The surface this binder covered was a patch of helices and loops, rich in charged side chains, on an RNA-binding protein from Cytophagales (the sequence may be just one domain of it). The binder was a helical minibinder of 93 residues. Every structure and binding effect described here was computed, and none was measured.

Target sequence: MEKFTLQKDEDFIQLNDLMKVLNWVGSGGEAKQIILSEQVTVNGSIEMRVRRKLHSGDKVQWGDLSAEIS

Starting binder: SVEEMRRRLRELIERRAKEYPGVFKSFLKYLREVANARSEAERRRREKRLDQFIEGQPRMLREELEQMLDYFGADELIRYLEYYIREAEKARQ

Folding the sequences together gives this model.
């Protein structure tokens, strides 16, 4: 599981942006397609909100890829 | 389904543009600004303004605007907003 640390001036990162920053996808369009296809979970539940705000403690999973926000 | 949600959201845009013309004109303005950004840094700054605008709306509108952003590409959403805002203005004349 990767850890992603929010910057000091950020309270959250959006799900689509996280997937891009971690290089899980090459573009926002790719992230959107994956999220809307019900392939991503946040805290164990399927997440379809492409711009879902992820806060410290949230856990994201897509197949074998996973990350925790800290 | 995604197609069913997209259909419902198109109908919703039509209704809400009539009910909240000022809100929808501002939404279109901020969305265009994000789409016209020339750098990633500029895009992020403009997206913050879009987010602040959305957060300033009543809860029901916030949820609907976020769904529109989730289910449509930016160019597609701009086209729908332009069309339905114009139609709403015609109906008022």
């Amino acid at each position: 599981m990767e850890k992603f640390t929010l910057q000091k001036d950020e309270d959250f990162i959006q799900l689509n942006d996280l997937m891009k920053v971690l290089n899980w996808v090459g573009s926002g369009g790719e992230a959107k397609q994956i999220i809307l296809s019900e392939q991503v979970t946040v805290n164990g539940s399927i997440e379809m909100r492409v711009r879902r705000k992820l806060h410290s403690g949230d856990k994201v999973q897509w197949g074998d890829l996973s990350a925790e926000i800290s | 389904s995604v197609e069913e949600m997209r259909r419902r959201l198109r109908e919703l845009i039509e209704r809400r543009a009539k009910e909240y013309p000022g809100v929808f004109k501002s939404f279109l303005k901020y969305l265009r600004e994000v789409a016209n950004a020339r750098s990633e840094a500029e895009r992020r700054r403009r997206e913050k303004r879009l987010d602040q605008f959305i957060e300033g709306q009543p809860r029901m509108l916030r949820e609907e605007l976020e769904q529109m952003l989730d289910y449509f590409g930016a160019d597609e959403l701009i086209r729908y907003l332009e069309y339905y805002i114009r139609e709403a203005e015609k109906a008022r004349q």

The binder met the target mainly through helices 3 and 4. Each round applied one or more swaps to the working design, meaning the best one so far, and was judged against it. Swapped positions always belong to the binder.

Round 1 was E47N, in helix 3. The glutamate had formed a salt bridge with target R51 but also sat near the like-charged target D17. What E47N did to predicted binding was strengthen it, and it entered the working design. The asparagine hydrogen-bonded to target Q14. Elsewhere, binder E40 gained a salt bridge with target K20, binder D51 a hydrogen bond to target Q14, and binder L69 a backbone hydrogen bond to target K32. A neutral amide probably suited a spot lying between opposite charges, since it could bond without repelling either.

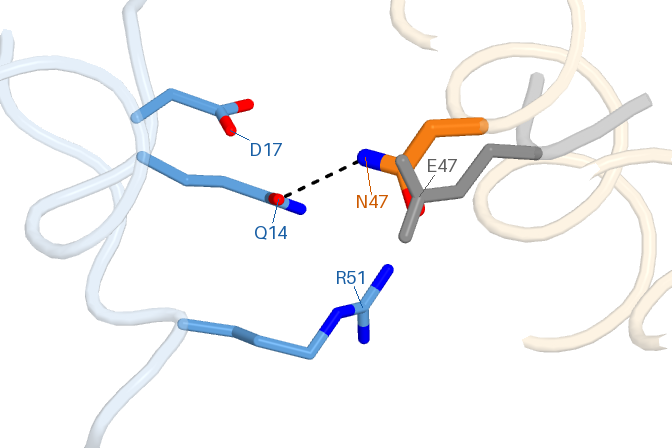
E47N near target Q14, D17 and R51, with the old side chain in gray, the new one in orange and target residues in blue. Each close-up shows one of several predicted models, with close polar atoms joined by dashes; some don't hold up in repeat predictions, and the text doesn't count them.

Round 2 tried R44S, also in helix 3, where the arginine had made a salt bridge with target E10. For R44S, the model expected binding to fall sharply, and the swap was dropped. No reliable bound arrangement emerged. Serine is short and uncharged, so losing the link to target E10 was the likely cause.

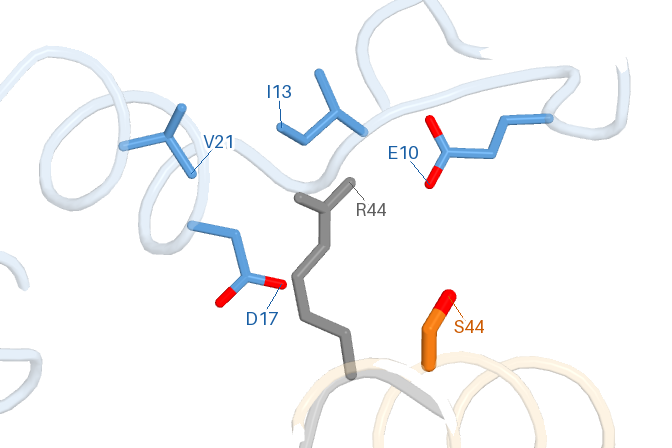
R44S beside target E10, I13, D17 and V21.

Round 3 paired R43K with E55H in helix 3. Binder R43 had been salt-bridged to target D17 while lying near the positive target K20, and binder E55 had paired with target K53. In this model, the pair appeared to leave the binder far worse at binding the target, so neither was kept. The complex was too uncertain to read contacts from. Lysine keeps the charge but lacks arginine's broad bonding head, and histidine gives up the negative charge, so either could have been responsible.

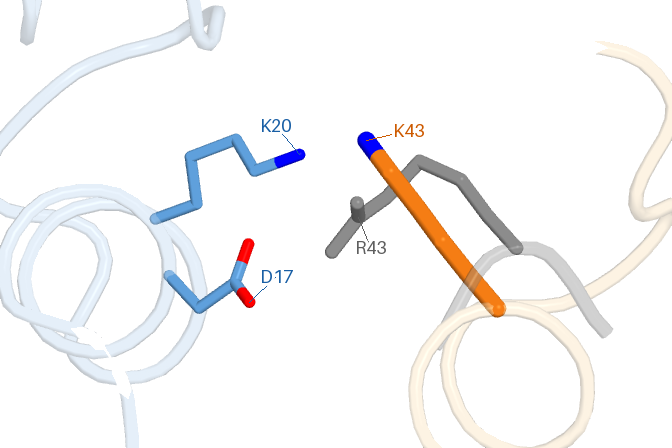
R43K next to target D17 and K20.

Round 4 brought D51Y. This helix 3 aspartate had hydrogen-bonded to target Q14 and formed a salt bridge with target R51. Honestly, the D51Y mutant looked like a big step backward in the prediction, and it was discarded. The model could not place it convincingly on the target. My guess is that the bulky ring did not fit where a small polar group had been bonding.

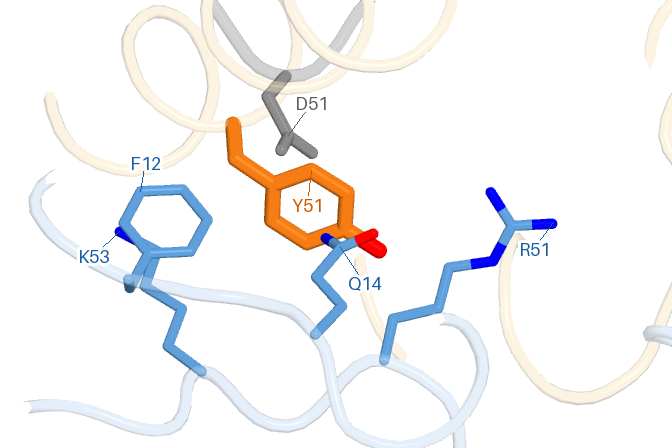
D51Y among target F12, Q14, R51 and K53.

Round 5 combined R44M with D70A. Binder R44 had been paired with target E10, while D70, in helix 4, had rested against target V50 and hydrogen-bonded to the backbone of target R51. Introducing both gave a steep decline in predicted binding, and the working design stood. There was no trustworthy pose to inspect. Methionine cannot form a salt bridge and alanine's side chain cannot accept a hydrogen bond, so both swaps plausibly removed an anchor, though their shares could not be separated.

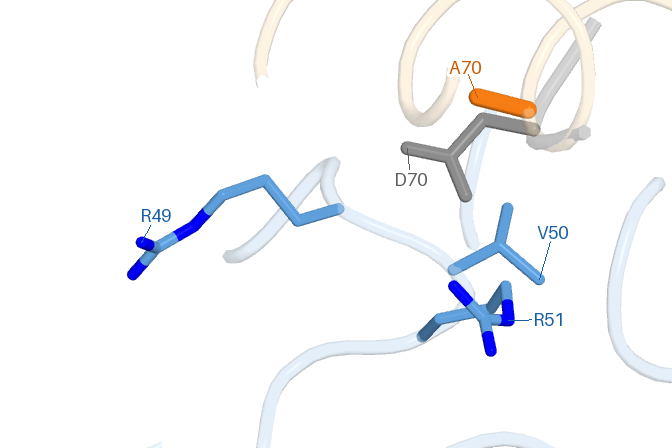
D70A laid onto the earlier design's pose, with target R49, V50 and R51.

Round 6 tested R44K with F72D. The arginine had again been bridging to target E10, and F72, in the loop after helix 4, had hydrogen-bonded through its backbone to target K32. The two swaps rendered the binder far less potent at binding the target in the model, and both were set aside. The binding geometry was left unresolved. Lysine may have been a poor substitute despite its charge, or replacing an aromatic ring with an acid may have unsettled the loop.

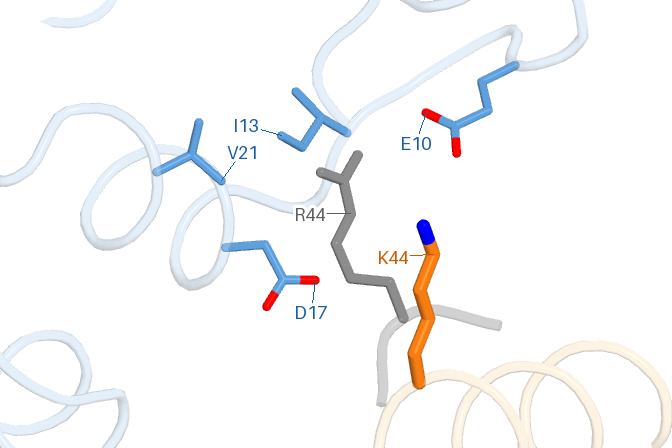
R44K alongside target E10, I13, D17 and V21.

Round 7 made E55D and G73M. Binder E55 had held its salt bridge to target K53, and the loop residue G73 had only grazed target K32. What this pair did to computed binding was strengthen it, so both were carried forward. The aspartate kept the bridge to target K53, and the methionine lay against target G29. A shorter acid may have held the bridge with less flexibility, or the methionine may have added useful packing. Neither was tested alone.

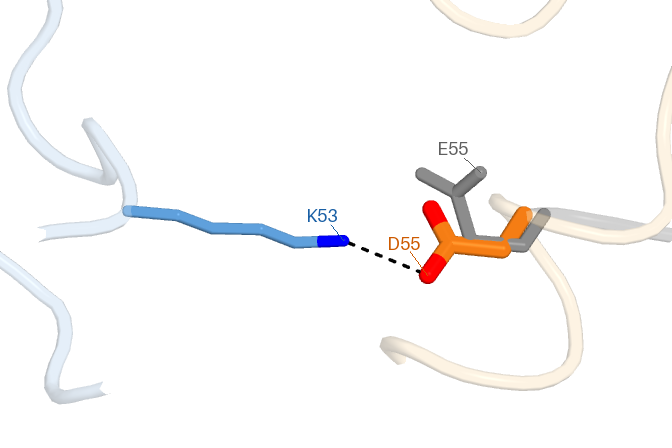
E55D facing target K53.

Round 8 was L69F, in helix 4. The leucine had leaned on target R51 and made a backbone hydrogen bond to target K32. For L69F, the model expected binding to hold about level, and leucine stayed. Phenylalanine preserved those contacts and also packed against target K32. The position seemed to have room for a larger hydrophobic group along these long side chains, without gaining much from it.

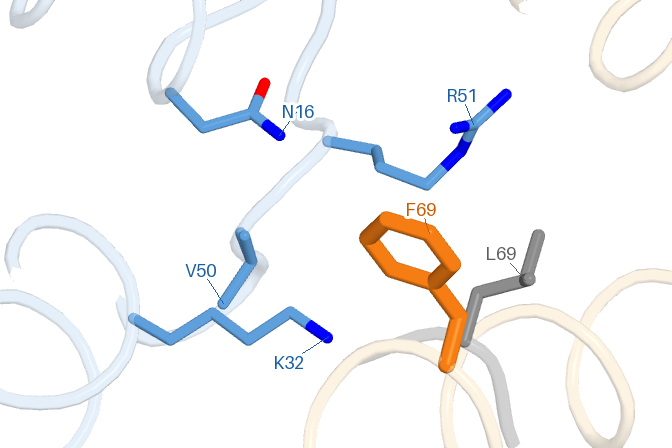
L69F with target N16, K32, V50 and R51.

Round 9 tried E66R, in helix 4, where the glutamate had formed a salt bridge with target R51. In this model, E66R appeared to leave the binder worse at binding the target, and it was not adopted. The arginine ended up near the positive target K53, and binder D51 lost its own bridge to target R51. Reversing the charge beside this basic loop apparently traded attraction for repulsion.

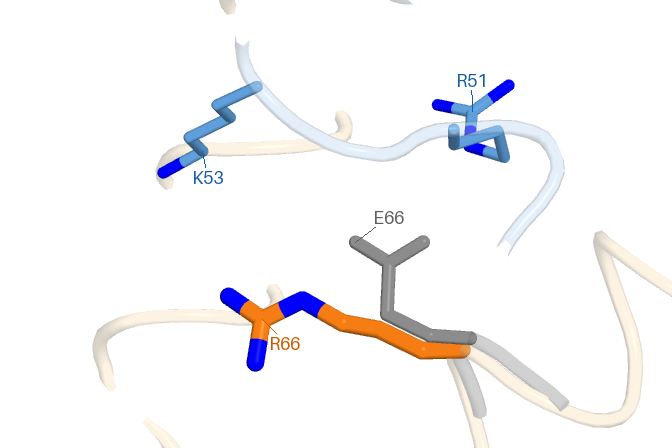
E66R near target R51 and K53.

Round 10 joined R44M to L50Y in helix 3. Binder R44 had supplied the bridge to target E10, and L50 had just brushed target R51. Honestly, this double mutant looked like a major step backward for modelled binding, and it went no further. No dependable complex came out. The result fitted the earlier losses whenever R44 was replaced, although crowding by the tyrosine could also have contributed.

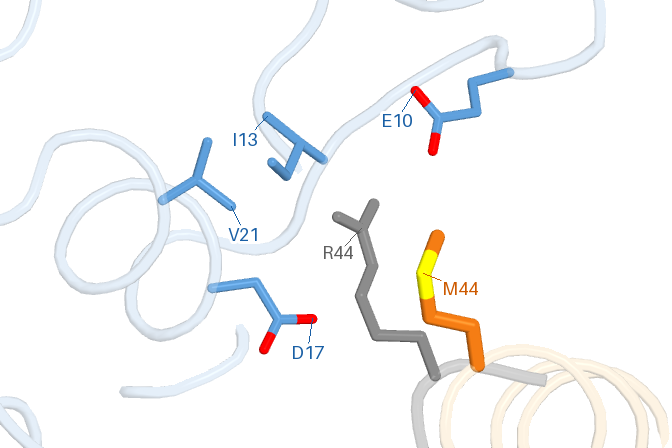
R44M laid onto the earlier design's pose, with target E10, I13, D17 and V21.

Round 11 was D51N. By then the aspartate was hydrogen-bonded to target Q14 and salt-bridged to target R51 and K53. Introducing D51N brought an improvement in predicted binding, and it joined the working design. The asparagine hydrogen-bonded to target Q14 and R51, and binder D70 picked up packing against target R49. Taken with the tyrosine result, this suggested that compact size and hydrogen bonding mattered more here than charge. The acids at binder positions 55 and 66 may already have been enough for the basic loop.

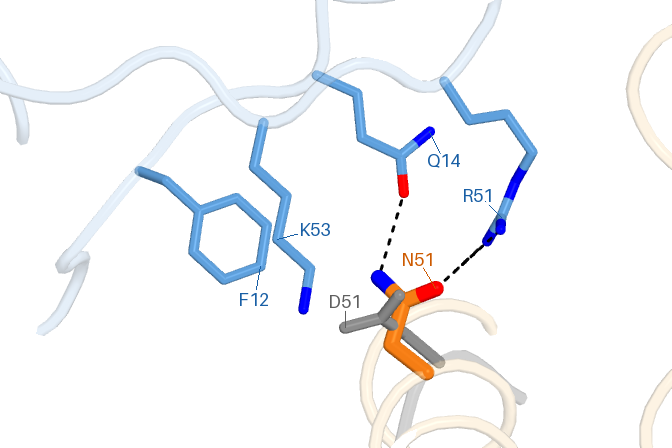
D51N among target F12, Q14, R51 and K53.

Round 12 made I78V and R79A in helix 5, where neither residue had been in consistent contact with the target. The pair rendered the binder more potent at binding the target, according to the model, and both were kept. The new residues stayed off the interface too, so the contacts did not explain the gain. An effect on the binder's own fold was possible.

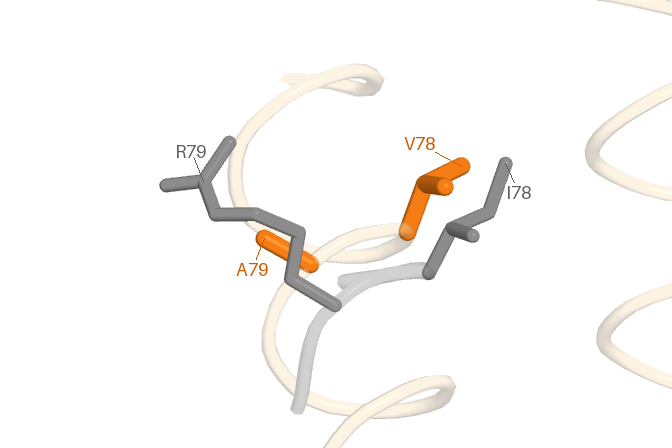
I78V and R79A, with no target residue close enough to be drawn.

Round 13 tested N47T. The asparagine at that point hydrogen-bonded to target Q14 and R51. What N47T did to predicted binding was weaken it drastically, so asparagine remained. The model found no convincing way to dock the variant. Threonine is also neutral and polar, but it is shorter, branched near the backbone and lacks the amide, so it probably could not reach the same partners. Removing the original glutamate's charge was apparently only part of what this position needed.

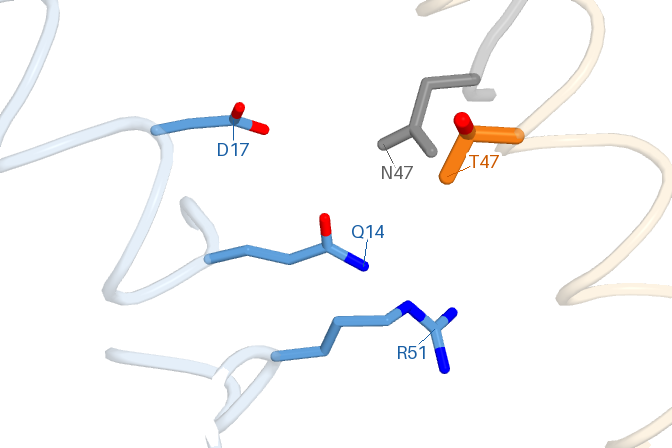
N47T near target Q14, D17 and R51.

Round 14 combined R43P with Y71E. Binder R43 had been bridging to target D17, close to target K20, and Y71, in helix 4, had sat against target L36. For this pair, the model expected binding to fall a long way, and both were rejected. The placement on the target was unreliable. Proline removes the charge and tends to break a helix, while glutamate is a poor partner for a leucine, so either might have been enough.

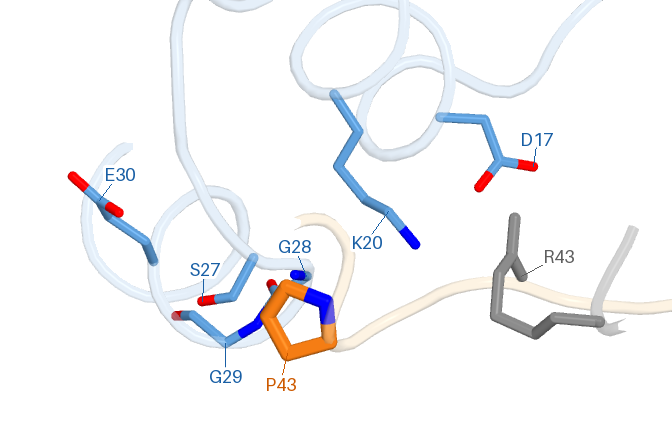
R43P laid onto the earlier design's pose, with target D17, K20 and the S27 to E30 stretch.

Round 15 was K18R, in helix 1, where the lysine had made no lasting contact with the target. In this model, K18R appeared to leave the binder no better or worse at binding the target, and lysine was retained. The arginine did not engage the target either, as might be expected of a conservative swap away from the interface.

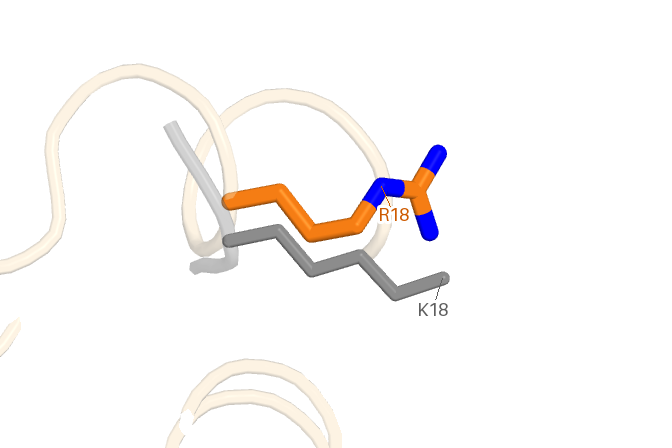
K18R, with no target residue close enough to be drawn.

Round 16 brought R59E in helix 4, together with A74G and E76D in helix 5. None of the old residues had touched the target steadily. Honestly, the triple mutant looked like an improvement in predicted binding, and it became the working design. The new residues made no regular target contacts either, and binder M73 lost its packing against target G29, which suggested that contact was dispensable. R59E made the binder more negative, which might suit a largely basic patch, but the contacts offered no explanation and no single swap could be credited.

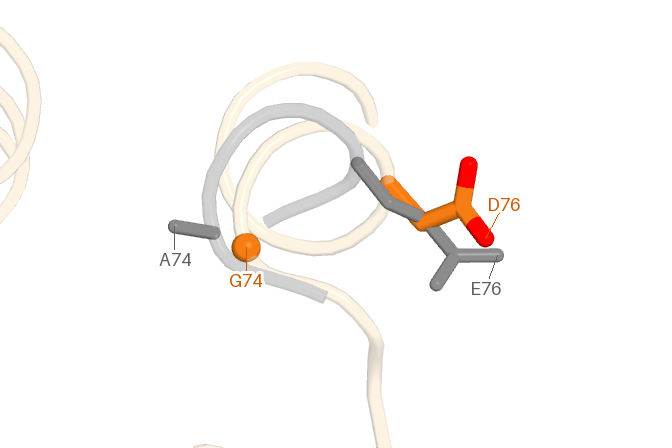
A74G and E76D, with no target residue close enough to be drawn.

That design was the best overall, carrying E47N, D51N, E55D, R59E, G73M, A74G, E76D, I78V and R79A. Its predicted binding was far better than the starting binder's, and its interface was modelled with confidence.

Final binder: SVEEMRRRLRELIERRAKEYPGVFKSFLKYLREVANARSEAERRRRNKRLNQFIDGQPEMLREELEQMLDYFMGDDLVAYLEYYIREAEKARQ

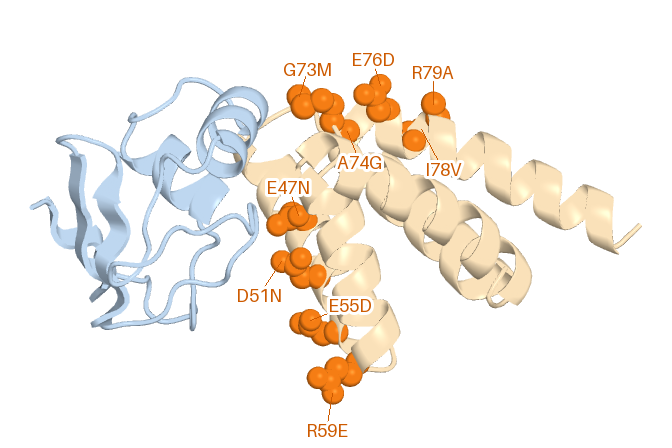
The whole final complex, with the target in pale blue, the binder in pale orange and side chains that differ from the start as orange spheres.

For this target, the predictions favored a binder whose charges matched the surface locally. On helix 3, that meant arginine at 44 for target E10, with arginine at 43 for target D17 and glutamate at 40 for target K20. The case for R44 was the strongest of these, since R43 was only changed alongside other swaps and E40 never was. Positions 47 and 51 did best with asparagines bonding to target Q14 and R51, while acids at 55 and 66 met target K53 and R51.

Around helix 4, the favored design kept leucine at 69 (phenylalanine did about as well), aspartate at 70 bonding to the backbone of target V50 and R51, and the backbone of F72 bonding to target K32. Binder Y71 and V2 covered target L36. The predictions argued against serine at 44, threonine at 47, a bulky ring at 51 and a positive charge at 66. With less certainty, because they came in pairs, they also argued against other replacements of R44, changes to R43, histidine at 55, tyrosine at 50, alanine at 70, and acids at 71 or 72.